# Fitting a nanobody to a MarR family regulator

A surface rich in charged and polar side chains poses a difficult recognition problem. Those groups are already well served by water, and a binder that buries them must offer suitable partners while also fitting the nonpolar patches between them. Here such a surface spans helices and strands of a bacterial MarR family EPS-associated transcriptional regulator, and the binder is a 125-residue nanobody.

Target sequence: MDQDTNLKLLRYLEAHPQVSQRELAEHLGVSLGKANYCLKALIDKGMVKARNFKNSDNKRSYLYLLTPKGIERKASITVSFLQRKMEEYEHLKHEIAQLQQEVAENGANDEQAGGPKA

Starting nanobody: QVQLVESGGGVVQTGDSLMLSCTVSGHISKIYVSGWFRQTPRKQREFVAAIGSIDDDTIYGNSVKGRFTVSRDNAKNMVYLRMNSLKPEDTAVYFCAVSETLIEEDDDPDLYSYWGQGTQVTVSS

Here is the predicted structure of the unmutated complex.
Amino acid sequence: MDQDTNLKLLRYLEAHPQVSQRELAEHLGVSLGKANYCLKALIDKGMVKARNFKNSDNKRSYLYLLTPKGIERKASITVSFLQRKMEEYEHLKHEIAQLQQEVAENGANDEQAGGPKA
Amino acid sequence: QVQLVESGGGVVQTGDSLMLSCTVSGHISKIYVSGWFRQTPRKQREFVAAIGSIDDDTIYGNSVKGRFTVSRDNAKNMVYLRMNSLKPEDTAVYFCAVSETLIEEDDDPDLYSYWGQGTQVTVSS
Repeated sequence: MDQDTNLKLLRYLEAHPQVSQRELAEHLGVSLGKANYCLKALIDKGMVKARNFKNSDNKRSYLYLLTPKGIERKASITVSFLQRKMEEYEHLKHEIAQLQQEVAENGANDEQAGGPKA
Repeated sequence: QVQLVESGGGVVQTGDSLMLSCTVSGHISKIYVSGWFRQTPRKQREFVAAIGSIDDDTIYGNSVKGRFTVSRDNAKNMVYLRMNSLKPEDTAVYFCAVSETLIEEDDDPDLYSYWGQGTQVTVSS
């Protein structure tokens, strides 16, 4: 299970601890089996704790809580994700500056102003 | 591989009690739900009872509430069904089943990972 899926899952469970697995699958855009697999993996690793919340009509409802390990993992992934996004932002900023320079040079050439003189 | 073996079935009289056992063996990582189902020749498989491993919370089918008790012994990898006040309509083949995942619909047999071969319970009038 990749880190982006882990982050989405940890964030959603933190915000919606009473979510059903079918609702979780819909939110993540995955099959019920995939959502179940991902959730089981977090529980087995000790990042999420499940409690039987209430039962009715042959159904179980669970309450999901992030453990201290889960909170720490979420924070770690969040930092890594932010760092990646900041790098992407700097690359995009640099590209925009280059394009702006090219537009300015094309405008100068059209005016016969040419490049700078030595 | 994973194997479930039921035992304790037999022929009893109306009003009797009986205890079924299910032994789980093989390579299984973790059991989250253990359940009992029953089958008669003319009917779909009926949910009887289930027990969850998180809080040992139990769920019972309506026809057995108050008469049957499901339990487990994690150290022995055993699941039990105590059946009290048995009636002729309890006559069926009883199956144990386990799931390696959290189940939200305990009565859905498709959510259980492994099944036993079944044990016959016959309740005479």

All structures and binding effects described here are computed predictions, not laboratory measurements. Numbering runs sequentially along each chain and follows no antibody scheme.

At the start, the nanobody's CDR1 meets target Lys40 and Asp44, CDR2 lies against the strands, and CDR3 reaches both helices and strands. Each step alters the best design so far, called the incumbent, and is compared with it.

## 1. E104H

With E104H in CDR3, predicted binding is much weaker. Binder Glu104 rests against target Ser20, Gln21 and Tyr62 and hydrogen-bonds to the backbones of Gln21 and Arg60. The histidine variant yields no reliable model of the complex, so its contacts are unknown. A plausible inference is that this polar niche needs glutamate's reach and carboxylate. The starting design stays.

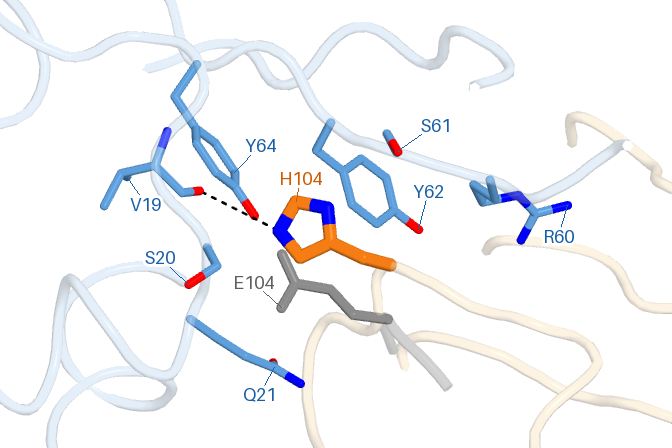
E104H near target Ser20, Gln21, Arg60 and Tyr62, with the old side chain gray, the new one orange and target residues blue. Each close-up shows one of several predicted models, with close polar atoms joined by dashes; the discussion ignores those that don't recur across predictions.

## 2. G52R and L111R

G52R in CDR2 and L111R in CDR3 together give a predicted gain. Binder Gly52 only grazes target Arg60, whereas arginine lies along Arg60 and Tyr62 and hydrogen-bonds to target Asn52, Tyr62 and the Ser61 backbone. These contacts may offset the nearness of two positive charges. Binder Arg111 reaches target Leu32, where leucine had no lasting contact, and binder Ser29 gains a hydrogen bond to target Lys40. This step cannot divide the credit, and both arginines enter the incumbent.

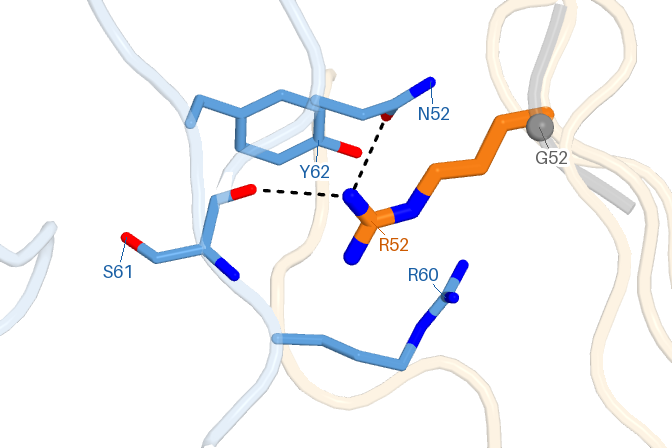
G52R beside target Asn52, Arg60, Ser61 and Tyr62.

## 3. Y32S

Y32S in CDR1 leaves predicted binding essentially unchanged. Binder Tyr32 leans on target Ile43 and hydrogen-bonds to Asp44, while the short serine keeps neither contact. These interactions look useful but appear dispensable. With nothing gained, tyrosine stays.

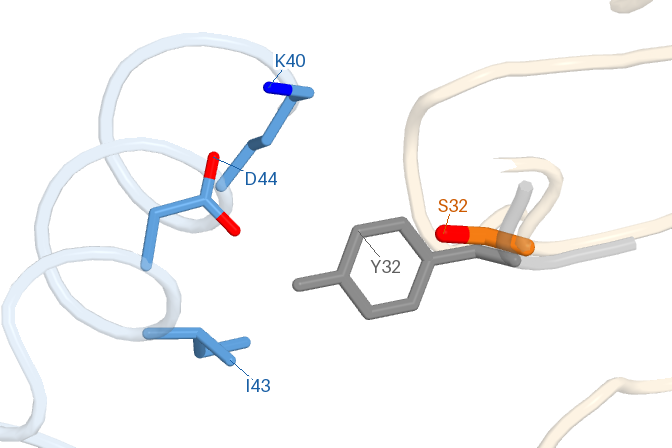
Y32S with target Lys40, Ile43 and Asp44.

## 4. D57N and L102F

The combination of D57N in CDR2 and L102F in CDR3 is strongly disfavored by the calculation. Binder Asn57 reduces a salt bridge with target Arg60 to a hydrogen bond. Binder Phe102 retains leucine's contacts and adds target Ala50, but binder Ser29 and Thr101 lose touch with target Lys40. Either the missing charge or the larger ring could be responsible, and neither replacement is kept.

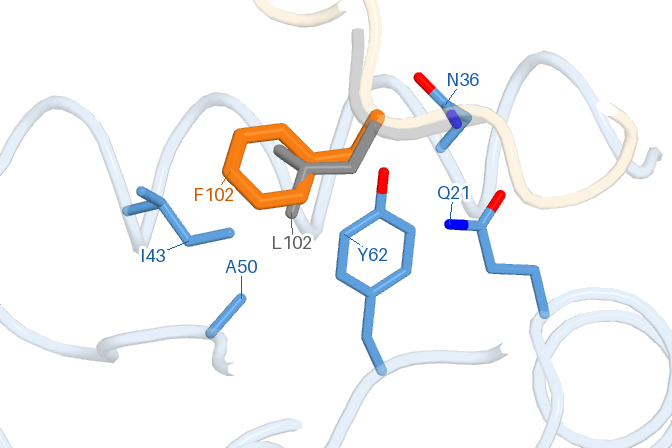
L102F among target Gln21, Asn36, Ile43, Ala50 and Tyr62.

## 5. I54L and L102I

Pairing I54L in CDR2 with L102I in CDR3 produces a much poorer predicted binder. Binder Leu54 still touches target Ala50 and Tyr62 but gives up isoleucine's contacts with Arg51 and Asn52. Binder Ile102 gains target Leu39 and loses the backbone hydrogen bond to Gln21. Both replacements only move a branch point, which suggests that shape matters at one or both sites. The incumbent stands.

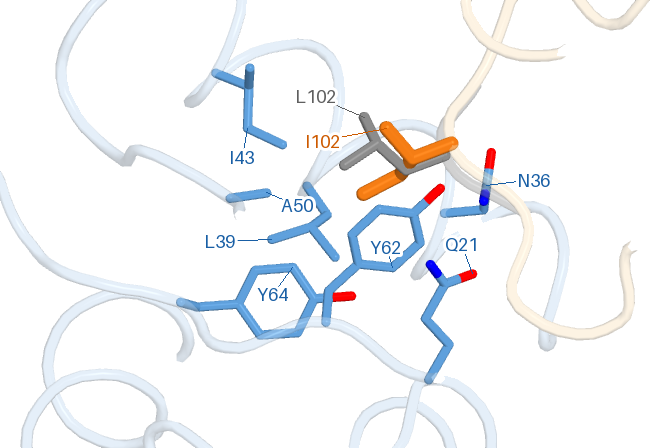
L102I near target Gln21, Asn36, Leu39, Ile43 and Tyr62.

## 6. R52G and R111E

R52G and R111E together bring a large predicted loss. Glycine at binder position 52 forfeits the hydrogen bonds to target Asn52, Ser61 and Tyr62, and binder Glu111 no longer reaches target Leu32. Some backbone bonds from the starting interface return, apparently without compensating. The two effects cannot be separated here, and both arginines remain.

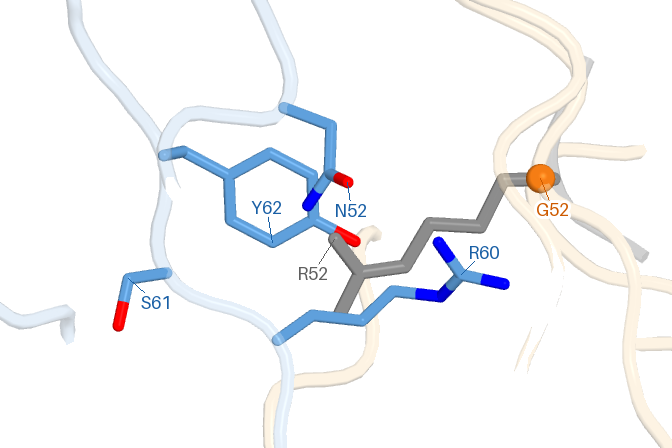
R52G beside target Asn52, Arg60, Ser61 and Tyr62.

## 7. E104I

The E104I variant is far inferior by the score. In the incumbent, binder Glu104 hydrogen-bonds to target Ser61 as well as the Gln21 backbone. Isoleucine has no polar side-chain group, and, as with histidine, the complex cannot be modelled with confidence. The case for a flexible hydrogen-bond acceptor grows, and glutamate is retained.

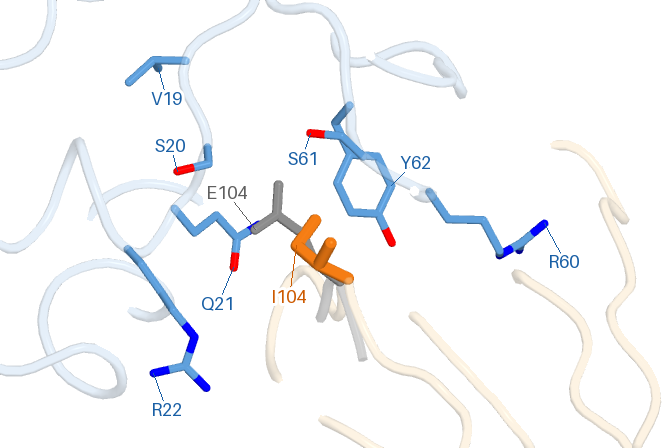
E104I laid onto the earlier design's pose, near target Ser20, Gln21, Ser61 and Tyr62.

## 8. R52L

The calculation is indifferent to R52L. Binder Leu52 cannot make arginine's side-chain hydrogen bonds, but it fits against target Asn52, Arg60 and Tyr62 without bringing a positive charge near Arg60. Nearby, binder Asp57 gains hydrogen bonds to the target while Ile54 loses contacts. Nonpolar filling can apparently stand in for the polar network, although the incumbent keeps arginine.

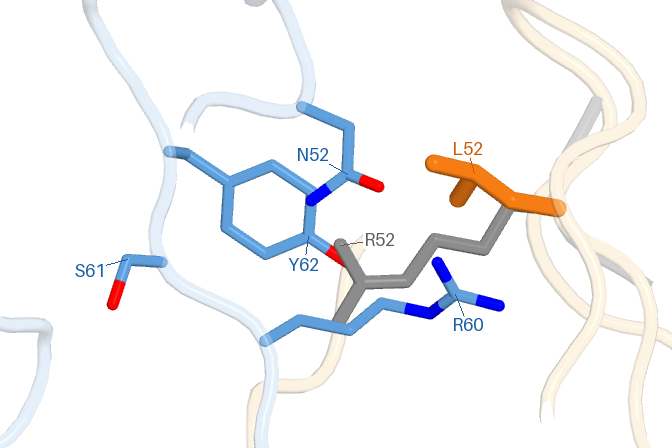
R52L against target Asn52, Arg60 and Tyr62.

## 9. I54S

Predicted binding is far weaker with I54S. Binder Ile54 covers target Ala50, Arg51, Asn52 and Tyr62, and its backbone hydrogen-bonds to Asn52. With serine, no dependable binding arrangement emerges. A small polar group probably leaves this patch uncovered, and the contacts lost by leucine in step 5 also point to a close fit. Isoleucine stays.

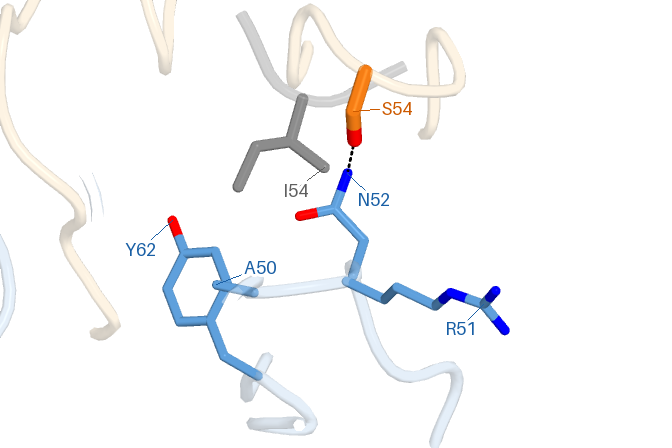
I54S with target Ala50, Arg51, Asn52 and Tyr62.

## 10. L102P

L102P makes a better predicted binder. Binder Pro102 keeps the backbone hydrogen bond to target Gln21 and the contact with Tyr62, trades Ile43 for Lys40, and loses the backbone bond to Asn36. The contacts alone do not explain the gain. Proline restricts backbone rotation as leucine, isoleucine and phenylalanine cannot, so it may hold CDR3 in a suitable shape. Pro102 joins the incumbent.

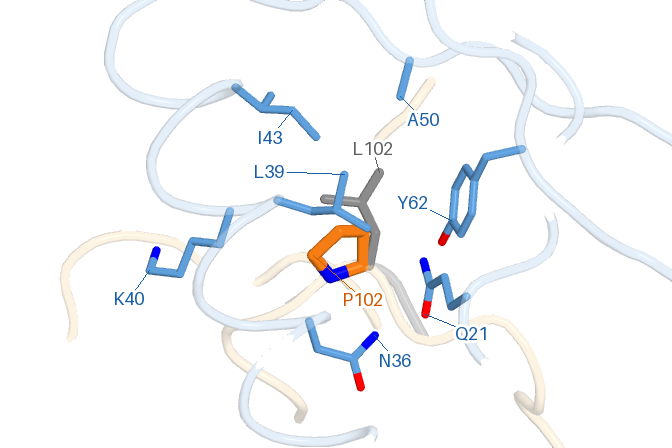
L102P among target Gln21, Asn36, Lys40, Ile43 and Tyr62.

## 11. V33A

V33A in CDR1 gives a predicted loss. Binder Val33 only brushes target Tyr62, and alanine has no persistent contact. Other contacts shift: binder Ser29 loses target Lys40, while binder Glu104 gains a bond to target Tyr64 but sits less closely against Ser61. Valine may support the neighboring loops, and it is kept.

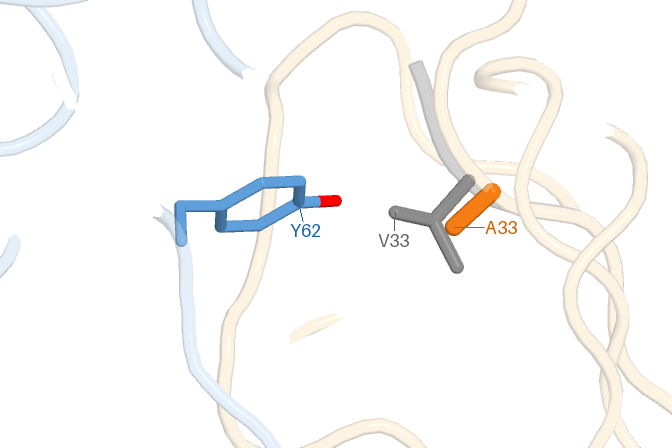
V33A near target Tyr62.

## 12. T101D

T101D in CDR3 is disfavored by the calculation. Binder Thr101 rests against target Asn36 and Lys40. Aspartate keeps the first contact and forms a salt bridge with Lys40, but binder Ser29 and Pro102 both lose that lysine. The new ion pair may not repay those losses and the cost of stripping water from a carboxylate. The replacement is dropped.

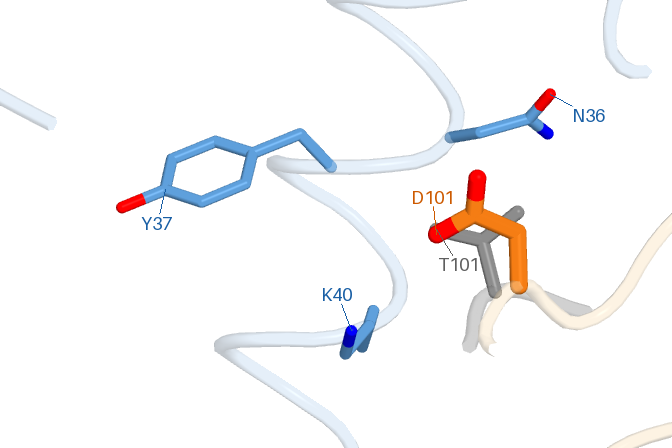
T101D beside target Asn36, Tyr37 and Lys40.

## 13. T58Y

With T58Y in CDR2, predicted binding is about the same. Binder Thr58 has only marginal contact with target Arg60, and tyrosine finds no steady partner. Binder Asp55 gains a bond to the target Asn52 backbone, while binder Asp106 loses its salt bridge to target Arg60. The ring appears to lie outside the interface and is not adopted.

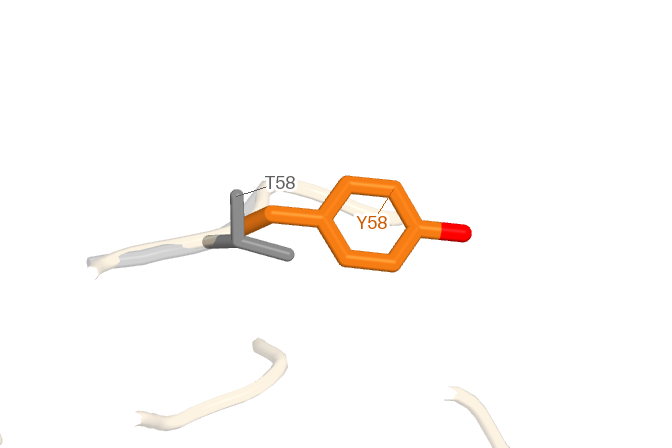
T58Y, with no target residue close enough to be drawn.

## 14. T58S

T58S is level with the incumbent by the score. Like threonine, serine only skims target Arg60, and no other contact changes. Tolerance of both a larger and a smaller side chain suggests that binder position 58 contributes little. Threonine remains.

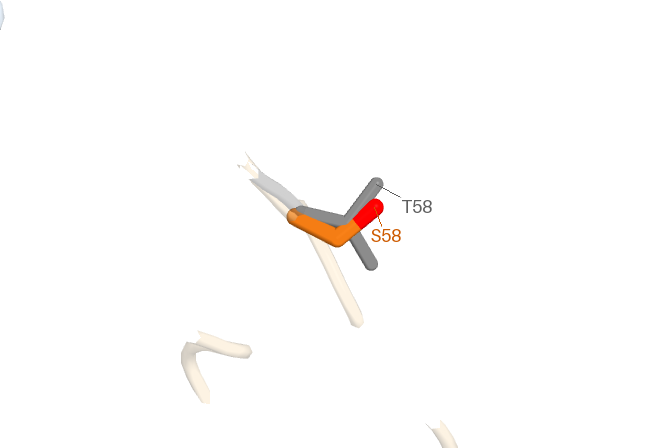
T58S, with no target residue near enough to appear.

## 15. R52G

R52G on its own causes a large predicted loss. The hydrogen bonds from binder Arg52 to target Asn52, Ser61 and Tyr62 disappear, and binder Ser29, Ile54 and Glu104 lose hydrogen bonds too. Because binder Arg111 is untouched, this step shows that position 52 matters in its own right, probably by filling space against the target's strands. Arginine is retained.

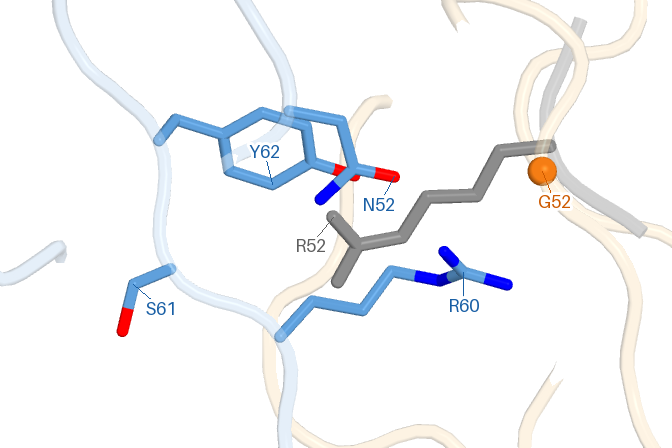
R52G with target Asn52, Arg60, Ser61 and Tyr62.

## 16. D57L and I103Y

Combining D57L in CDR2 with I103Y in CDR3 makes predicted binding much weaker. Binder Leu57 still touches target Asn52 but cannot form the salt bridge to Arg60. Binder Tyr103 meets target Leu32 and Asn36, loses isoleucine's backbone bond to Tyr62, and may displace binder Arg111, which leaves Leu32. As in step 4, removing the charge of Asp57 accompanies a loss without being isolated as its cause. Neither replacement is kept.

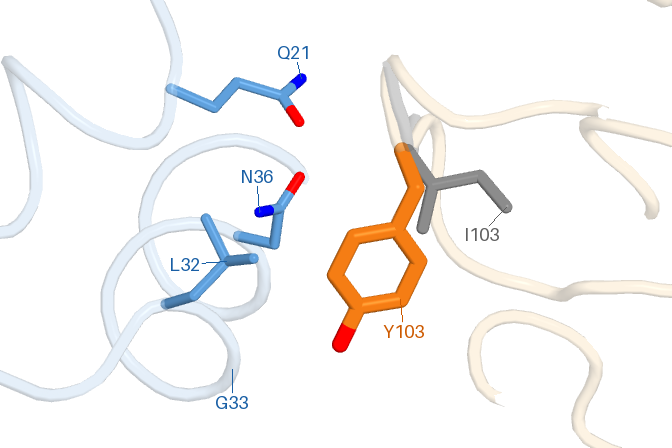
I103Y near target Gln21, Leu32, Gly33 and Asn36.

## 17. R52Q

R52Q is strongly disfavored by the calculation. Binder Gln52 keeps contact with target Arg60 and a hydrogen bond to Tyr62 but loses Asn52 and Ser61, and binder Glu104 also lets go of Ser61. Size alone cannot explain this, since leucine is tolerated. Arginine and leucine both engage target Asn52, whereas glycine and glutamine do not, which may be the relevant difference. Arginine stays.

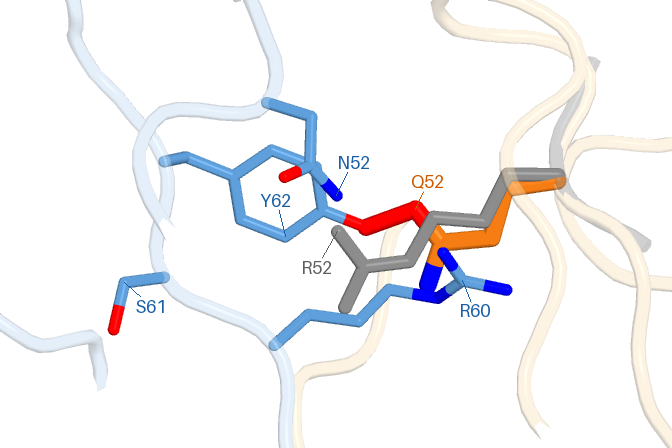
R52Q beside target Asn52, Arg60, Ser61 and Tyr62.

## 18. T101P

Predicted binding is stronger with T101P. Binder Pro101 preserves threonine's contacts with target Asn36 and Lys40 and adds Tyr37. Binder Glu100 now lies against Tyr37 and hydrogen-bonds to it, and the backbone of binder Lys30 bonds to target Lys40. Adjacent prolines probably stiffen CDR3 and present a nonpolar face that suits this helix better than aspartate's charge does. This variant becomes the incumbent.

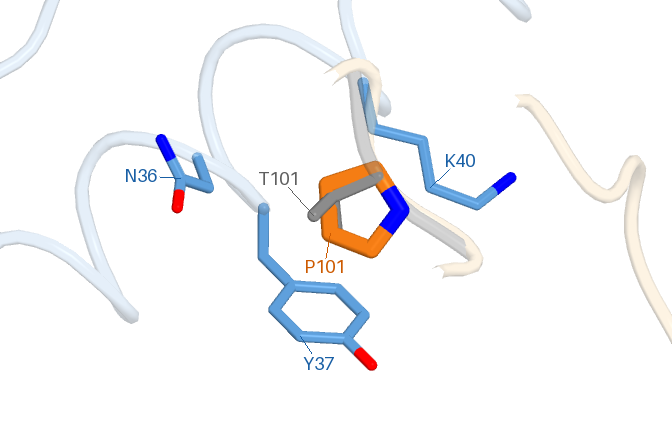
T101P against target Asn36, Tyr37 and Lys40.

## What this surface asks of a binder

The best design carries G52R, T101P, L102P and L111R. It is a far better predicted binder than the starting nanobody, and its interface is modelled with confidence.

Final nanobody: QVQLVESGGGVVQTGDSLMLSCTVSGHISKIYVSGWFRQTPRKQREFVAAIRSIDDDTIYGNSVKGRFTVSRDNAKNMVYLRMNSLKPEDTAVYFCAVSEPPIEEDDDPDRYSYWGQGTQVTVSS

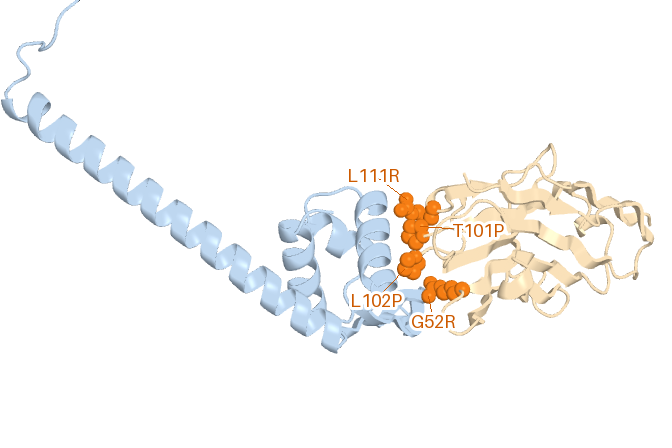
The final complex, with the target pale blue, the binder pale orange and the side chains that differ from the start as orange spheres.

Against the target's strands, the predictions favor a well-filled CDR2 surface. Binder position 52 suits arginine or leucine, both of which span target Asn52, Arg60 and Tyr62, and position 54 suits the branched, nonpolar isoleucine. In CDR3, they favor prolines at 101 and 102 beside target Asn36, Tyr37 and Lys40, and glutamate at 104 to bond with target Gln21 and Ser61.

Binder Asp57, Ile103 and Arg111 are reasonable to retain, although each is changed only alongside another replacement. Binder Glu105 and Asp106 pair with target Arg22 and Arg60 but are untested. Binder positions 32 and 58 tolerate the replacements tried.

The calculations argue against glycine or glutamine at binder position 52, serine at 54, histidine or isoleucine at 104, aspartate at 101 and alanine at 33. On this charged surface, they favor close fit and apparently well-shaped loops over a new salt bridge that comes at the expense of neighboring contacts.